# Substitutions in a minibinder against selenoprotein B

The target was selenoprotein B glycine/betaine/sarcosine/D-proline reductase from a Deltaproteobacteria bacterium.

Target sequence: METGNMGVTGRLVAWGFVRVPLLATLWARSRQTTVPPAFVFPARPISRMRIGLITTGGVHHIDQIPFRRKDENPIGDGTCRLLDLTRPRDAFVITHDWYDRRDAERDLNLILPAERLREFAEEGIIGELHPVAVGLMGHVKGEEAFRLEHETAPEIAALFREGEVDAVLLVPA

Starting binder sequence: MIELDRTVQIIADALAELSKEDGSFQVLVAKYDPEKKILHIEFYQPDGGNVHLDLGSDHAEARVS

The two are predicted to dock like this:
């Protein structure tokens, strides 16, 4: 009786997805019209993931240097701020001239949903929320866009690698 | 007025590219629904249903599609 050899065929198919990232990207895209997935975490369910937050809403701590405003730099601000999510609400402020901040100032969870994600962690829906988030303002052009891509993004990636973050949630403002 | 703006596109693409080198993390982009005042997040899973999180001001919901 033949058995187990079908497993070899199954392994070759699985290797195709792992060894040819372009094919996996194209396959995922043909199934959905979303941002290409990172097919690199097959072994960990969402209930065991550590999630890191990034916001583009211009959030920083009150004791940090604010992001540059329009009159300080018309091509935006490609830098980031590290946010300690254990601090109270009054330690967080928004500096951003390019969106209507009223709702976010009323409820910061709209652009930095730390309280909702902590509730999911307590309920076991996610593993945990990484306690350091990243604030961006953006509106980047020219050298600020270059800084965001080539300097700031690698710093953020290093931060989340060191924190053993499994998924980075980017919240646009 | 959330649309995928240049800043979001740059940081999402750069982090996704950086994470591919060592398989460190997924990158997910949330969407805000201003009528319902909820933040919607979709976790992508290969060959399975996506996990959807809806985050509101006083409640949250998770579902698989």

All structures and effects on binding described here were computed, and none was measured in an experiment.

## The binder's first helix and its sheet

I11M was predicted to leave binding essentially unchanged, so the starting design remained the incumbent. In helix 1, I11 lay against the target's L136, A153 and L170. Methionine kept all three and also reached L148 and I156, suggesting that this hydrophobic patch accepted a longer side chain without rewarding it.

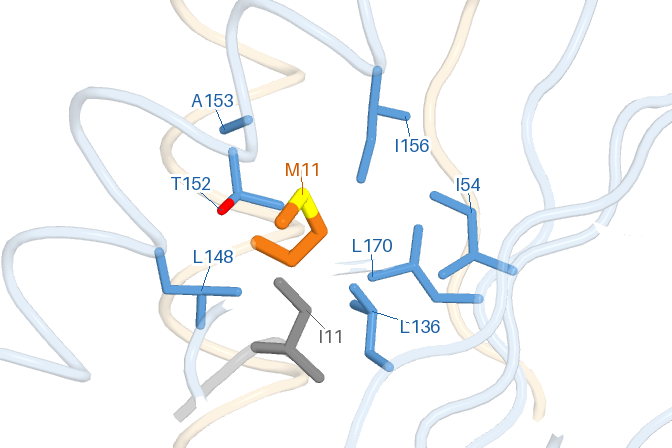
I11M near target L136, A153 and L170, with the old side chain in gray, the new one in orange and target residues in blue. Here and below, any dashes link polar atoms that lie close in one sampled model; the discussion ignores those that don't recur across predictions.

V8W+L39V+P46F was expected to bind about as well as the incumbent and was not kept. W8 met the same target residues as valine, L170 and P172. On strand 2, V39 retained the target's P113 and exchanged V171 for F120, while F46, in a loop, found target P36. All three positions stayed nonpolar, and any gains and losses may have cancelled.

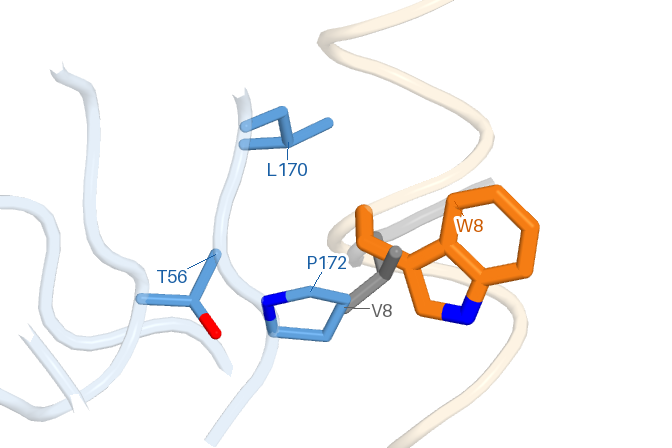
V8W beside target T56, L170 and P172.

F25R was predicted to weaken binding and was discarded. The loop residue F25 nestled among the target's A157, F160, D166 and V168. Arginine kept only V168 of these and hydrogen-bonded to the backbone of V165, but it also brought a positive charge next to target R161. Lost aromatic packing and charge repulsion were both plausible causes.

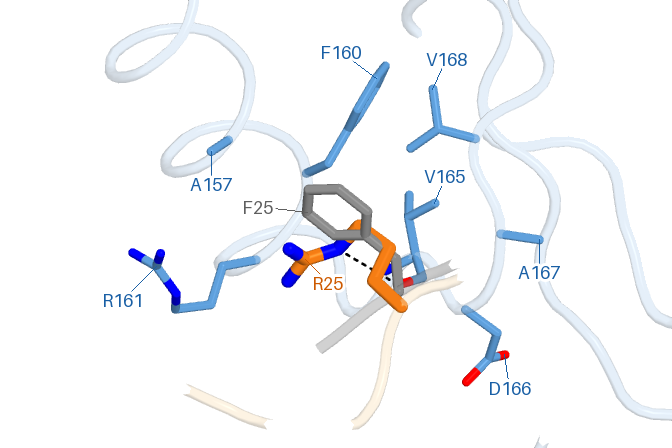
F25R among target A157, F160, R161 and V168.

E61D made no appreciable difference to predicted binding, and the incumbent stood. Both acids at this strand 4 position only grazed the target's F120, so shortening the side chain probably had little to disturb.

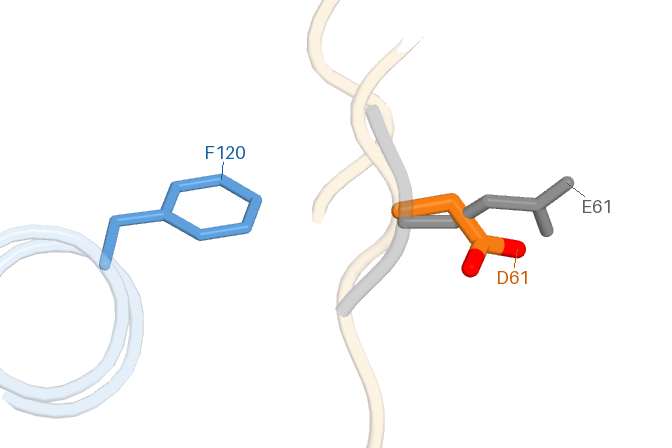
E61D near target F120.

For V8L, predicted binding was level with the incumbent, which was retained. Leucine stayed against the target's P172 but lost valine's contact with L170 as the binder moved. Extra nonpolar bulk here brought no evident benefit.

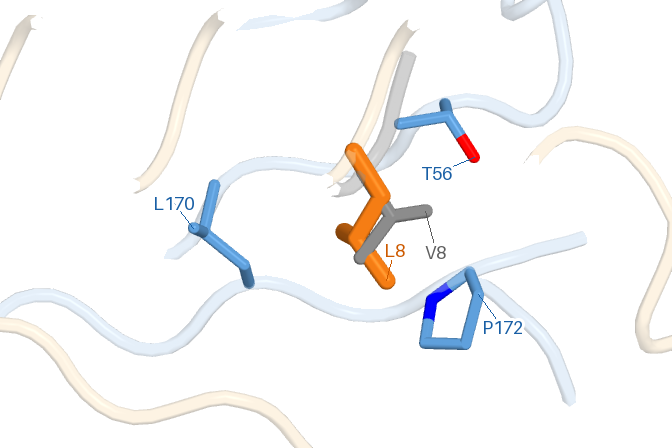
V8L with target T56, L170 and P172.

R6D+L18Q+D47M was expected to be neither a stronger nor a weaker binder and was set aside. In helix 1, R6 had only brushed the target's V140 and A145, and aspartate made no lasting contact. Q18 gave up target A153 but preserved P154, A157 and a backbone hydrogen bond to R161, suggesting room for a polar residue. M47, in a loop, picked up target A38.

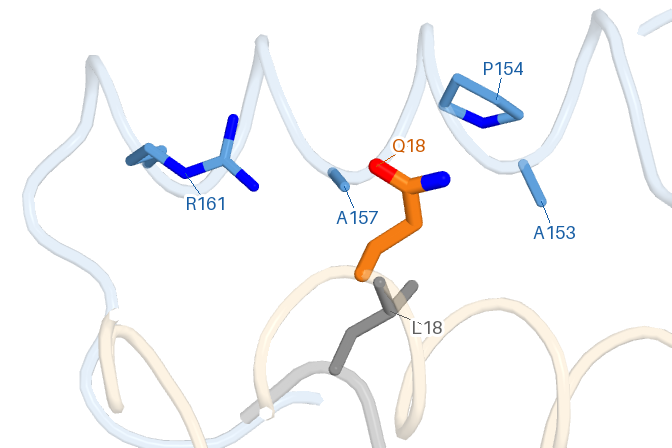
L18Q alongside target A153, P154, A157 and R161.

## Strand 4, the adjoining loop and the start of helix 1

A62F was predicted to strengthen binding and became the incumbent. On strand 4, alanine had touched the target's I125, whereas phenylalanine rested against F17, A24 and P42 in a rearranged complex. The binder's Q26 also gained hydrogen bonds to the backbone of target F41 and A43. Those bonds had appeared in two neutral mutants as well, so the new hydrophobic contacts were the likelier source of the gain.

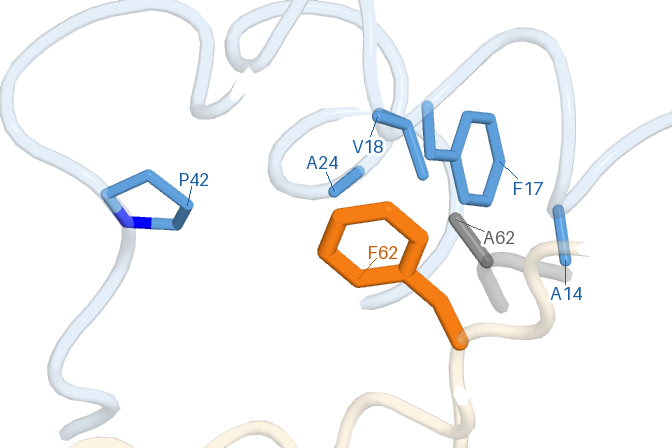
A62F with target F17, A24 and P42, the old binder laid onto the new pose.

With D58Y, the design was expected to be a weaker binder, and the substitution was dropped. The backbone of the loop residue D58 had hydrogen-bonded to the target's E123, although the two side chains shared a negative charge. Tyrosine removed that like-charge pairing but held no contact at all. The binder also shifted, and its Q26 lost the bonds to target F41 and A43.

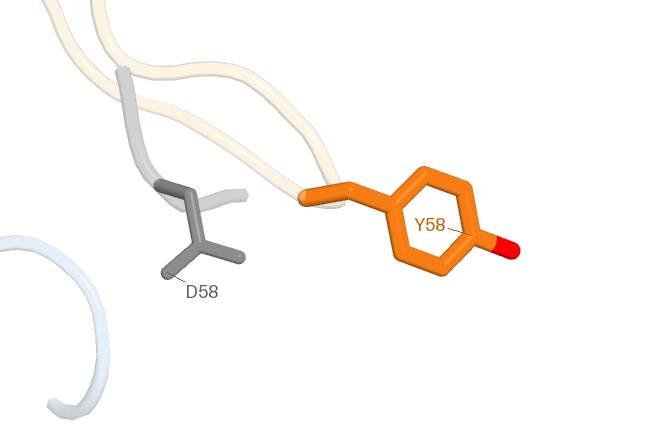
D58Y with the old binder laid onto the new pose and no target residue close enough to be drawn.

T7L was predicted to weaken binding by a large margin and was rejected. Near the start of helix 1, T7 sat against the target's G138 and V140 and hydrogen-bonded to the backbone of H139 and V140. Leucine, which lacks a hydroxyl, instead met target T56 and L148, and the binder adopted a different pose. The small polar side chain had probably anchored the helix to this target loop.

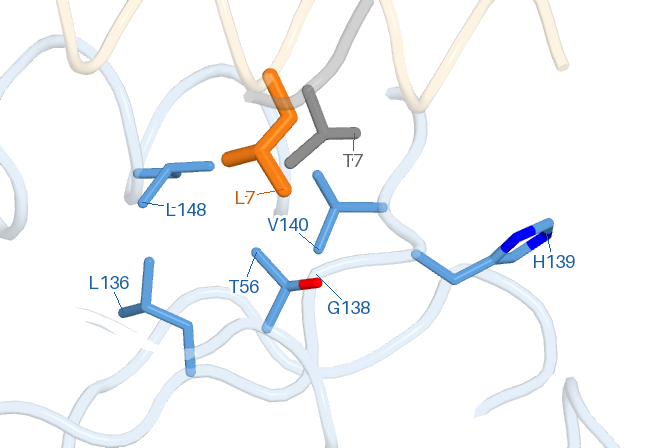
T7L near target T56, G138, H139, V140 and L148.

F62V had a negligible effect on predicted binding, and the incumbent kept F62. Valine still touched the target's F17, and met A14 in place of A24 and P42. An aromatic ring therefore seemed unnecessary, provided that a nonpolar side chain reached this surface.

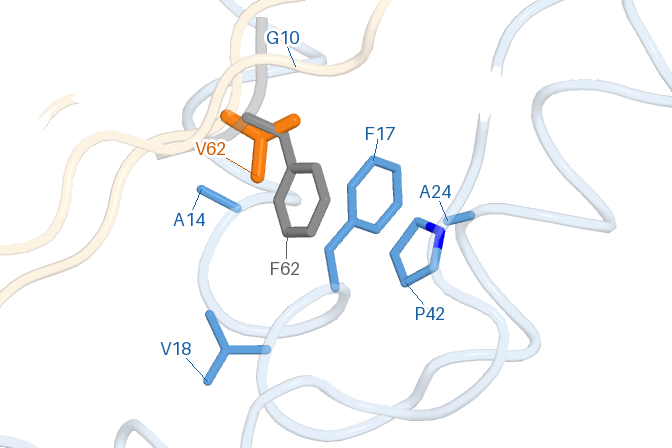
F62V facing target A14, F17, A24 and P42.

L4T+V8R+P34K was expected to be a weaker binder and was not carried forward. T4 lost leucine's marginal contact with the target's P172, and K34 lost the contact that proline had made from its loop to target L110. R8 stayed beside target L170 and P172 but no longer met T56. A charge on that nonpolar surface may have been costly, although no substitution was tested alone.

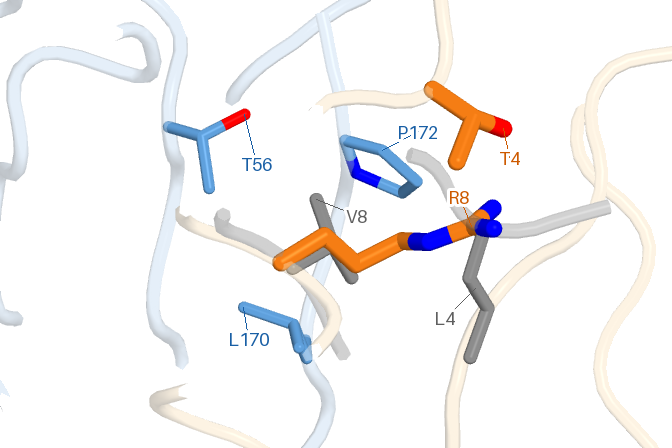
V8R and L4T near target T56, L170 and P172.

## The strand pairing and the surfaces around it

I11M+Q26E+G49S was predicted to weaken binding, leaving the incumbent in place. M11 added target I156, as it had before. On strand 1, E26 maintained the backbone pairing with the target's D166 and V168 but lost the bonds to F41 and A43, consistent with a carboxylate being unable to donate hydrogen bonds as an amide does. In a loop, S49 lost glycine's backbone bonds to target A38 and V40. The binder's T7 also lost its hydrogen bonds, so the cause could not be isolated.

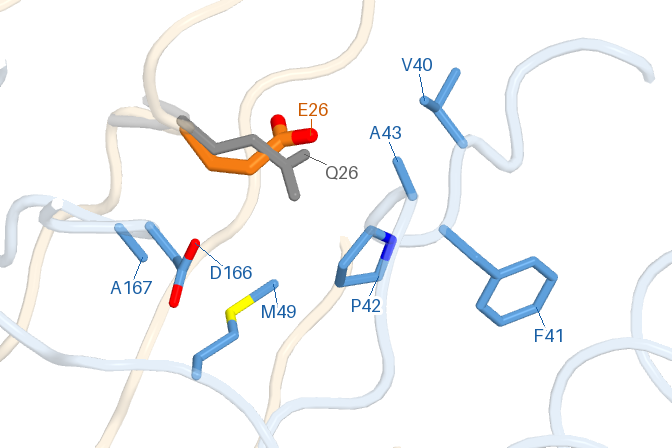
Q26E among target F41, P42, A43 and D166.

D58R was expected to yield a weaker binder and was discarded. Arginine might have paired with the target's E123, but it made no persistent contact, and the backbone hydrogen bond disappeared as the binder moved. Since tyrosine had behaved similarly, the loop's geometry may have mattered more than its charge.

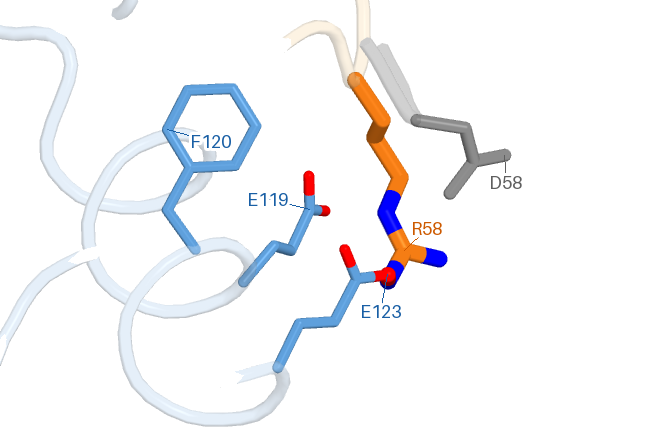
D58R near target E119, F120 and E123, the old binder laid onto the new pose.

L4I left predicted binding much as it was and was not adopted. Leucine had scarcely reached the target's P172, and isoleucine made no stable contact, which suggested that this position contributed little.

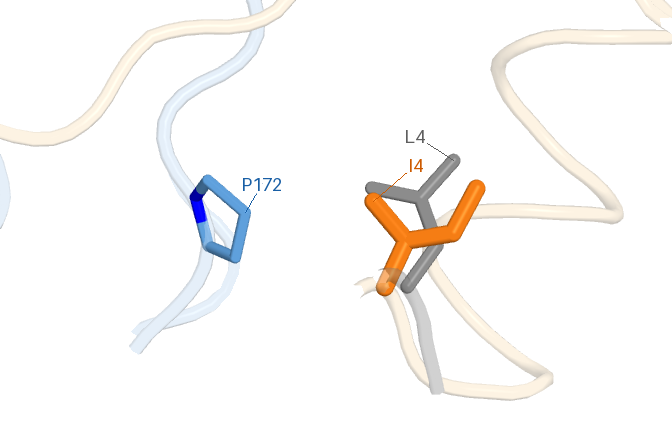
L4I near target P172.

L39E was predicted to weaken binding, so the incumbent was retained. From strand 2, L39 covered the target's P113, L117 and F120. Glutamate lost all three contacts and the binder was displaced, probably because a carboxylate is costly to bury against such a hydrophobic patch.

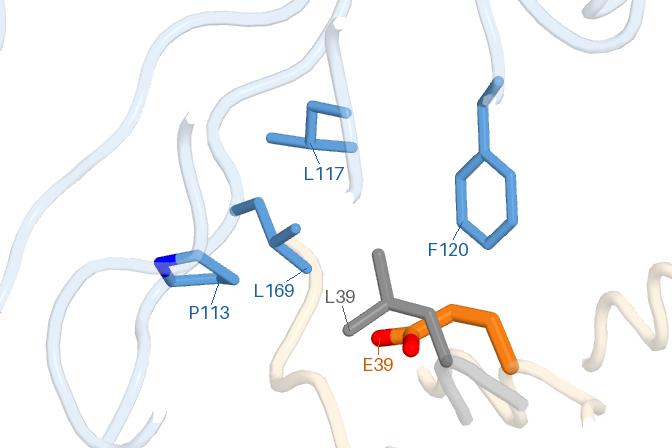
L39E beside target P113, L117, F120 and L169.

The A60E mutant was expected to be a weaker binder and was rejected. On strand 4, A60 had fitted against the target's V18. Glutamate found no lasting partner, and the binder docked differently. Its size, its charge or both may have been unsuited to that nonpolar site.

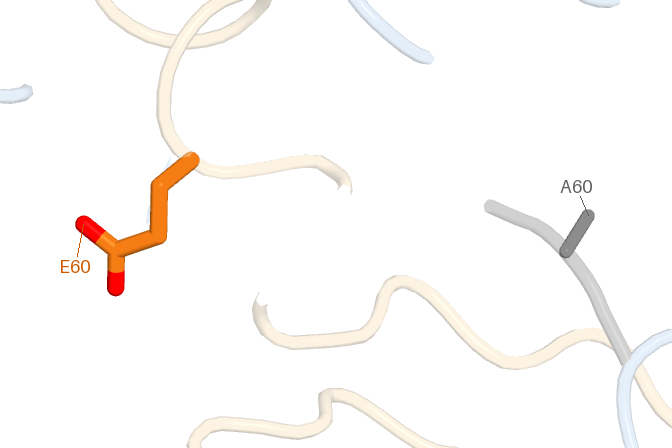
A60E with the old binder laid onto the new pose and no target residue near enough to be drawn.

Q26F produced no clear change in predicted binding and was not kept. Phenylalanine gave up the hydrogen bonds to the target's F41 and A43 but lay against V40 and P42, and the backbone pairing with D166 and V168 survived. Nonpolar contact apparently could stand in for the amide's bonds.

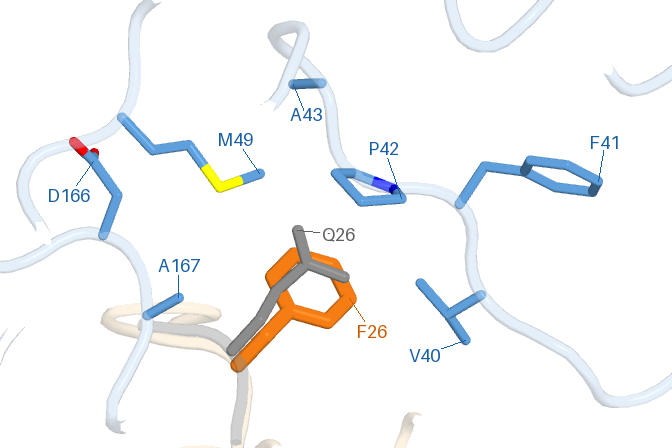
Q26F near target V40, F41, P42 and A43.

L18R+L39F+Q45N was predicted to strengthen binding and replaced the incumbent. R18 stayed against the target's P154 and A157 but lost A153 and the backbone bond to R161. F39 kept the target's P113, L117 and F120 and added R116. In a loop, N45 retained target V40 and gained a hydrogen bond to the backbone of A38. Fuller coverage of the hydrophobic patch and the new bond could each have helped, but their contributions were not separated.

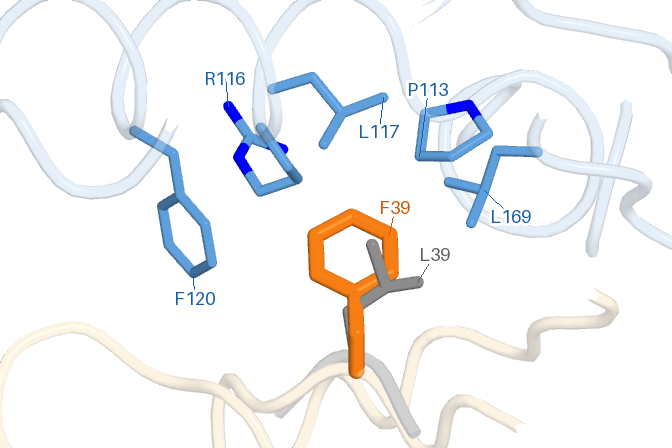
L39F against target P113, R116, L117 and F120.

## The complete interface

The best design carried L18R+L39F+Q45N+A62F and was expected to be a stronger binder than the starting design, with a confidently modelled interface.

Final binder sequence: MIELDRTVQIIADALAERSKEDGSFQVLVAKYDPEKKIFHIEFYNPDGGNVHLDLGSDHAEFRVS

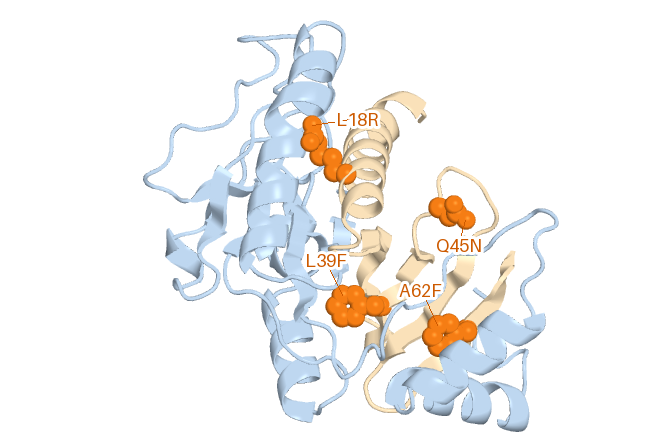
The whole final complex, with the target in pale blue, the binder in pale orange and the side chains that differ from the start as orange spheres.

The predictions favored a binder that paired with the target's strand and covered the nonpolar surfaces around it. The backbones of binder residues 26, 28 and 30 bonded to target D166, V168 and L170, and the side chain at 26 could be glutamine or phenylalanine. Along helix 1, the preference was for threonine at 7, bonded to the backbone around target H139, and for nonpolar residues at 8 and 11 against target L170, with no benefit from enlarging them. Binder F25 suited the pocket by target F160, and the nearby D22, never varied, formed a salt bridge with target R161.

Across the sheet, the predictions favored leucine or phenylalanine at binder position 39 against target P113, L117 and F120, alanine at 60, and phenylalanine or valine at 62 against target F17. Positions 4 and 61 tolerated conservative changes. The substitutions to avoid were, above all, leucine in place of the binder's T7, then charged residues at the nonpolar positions 25, 39 and 60, and bulky replacements for D58, even one whose charge complemented the target.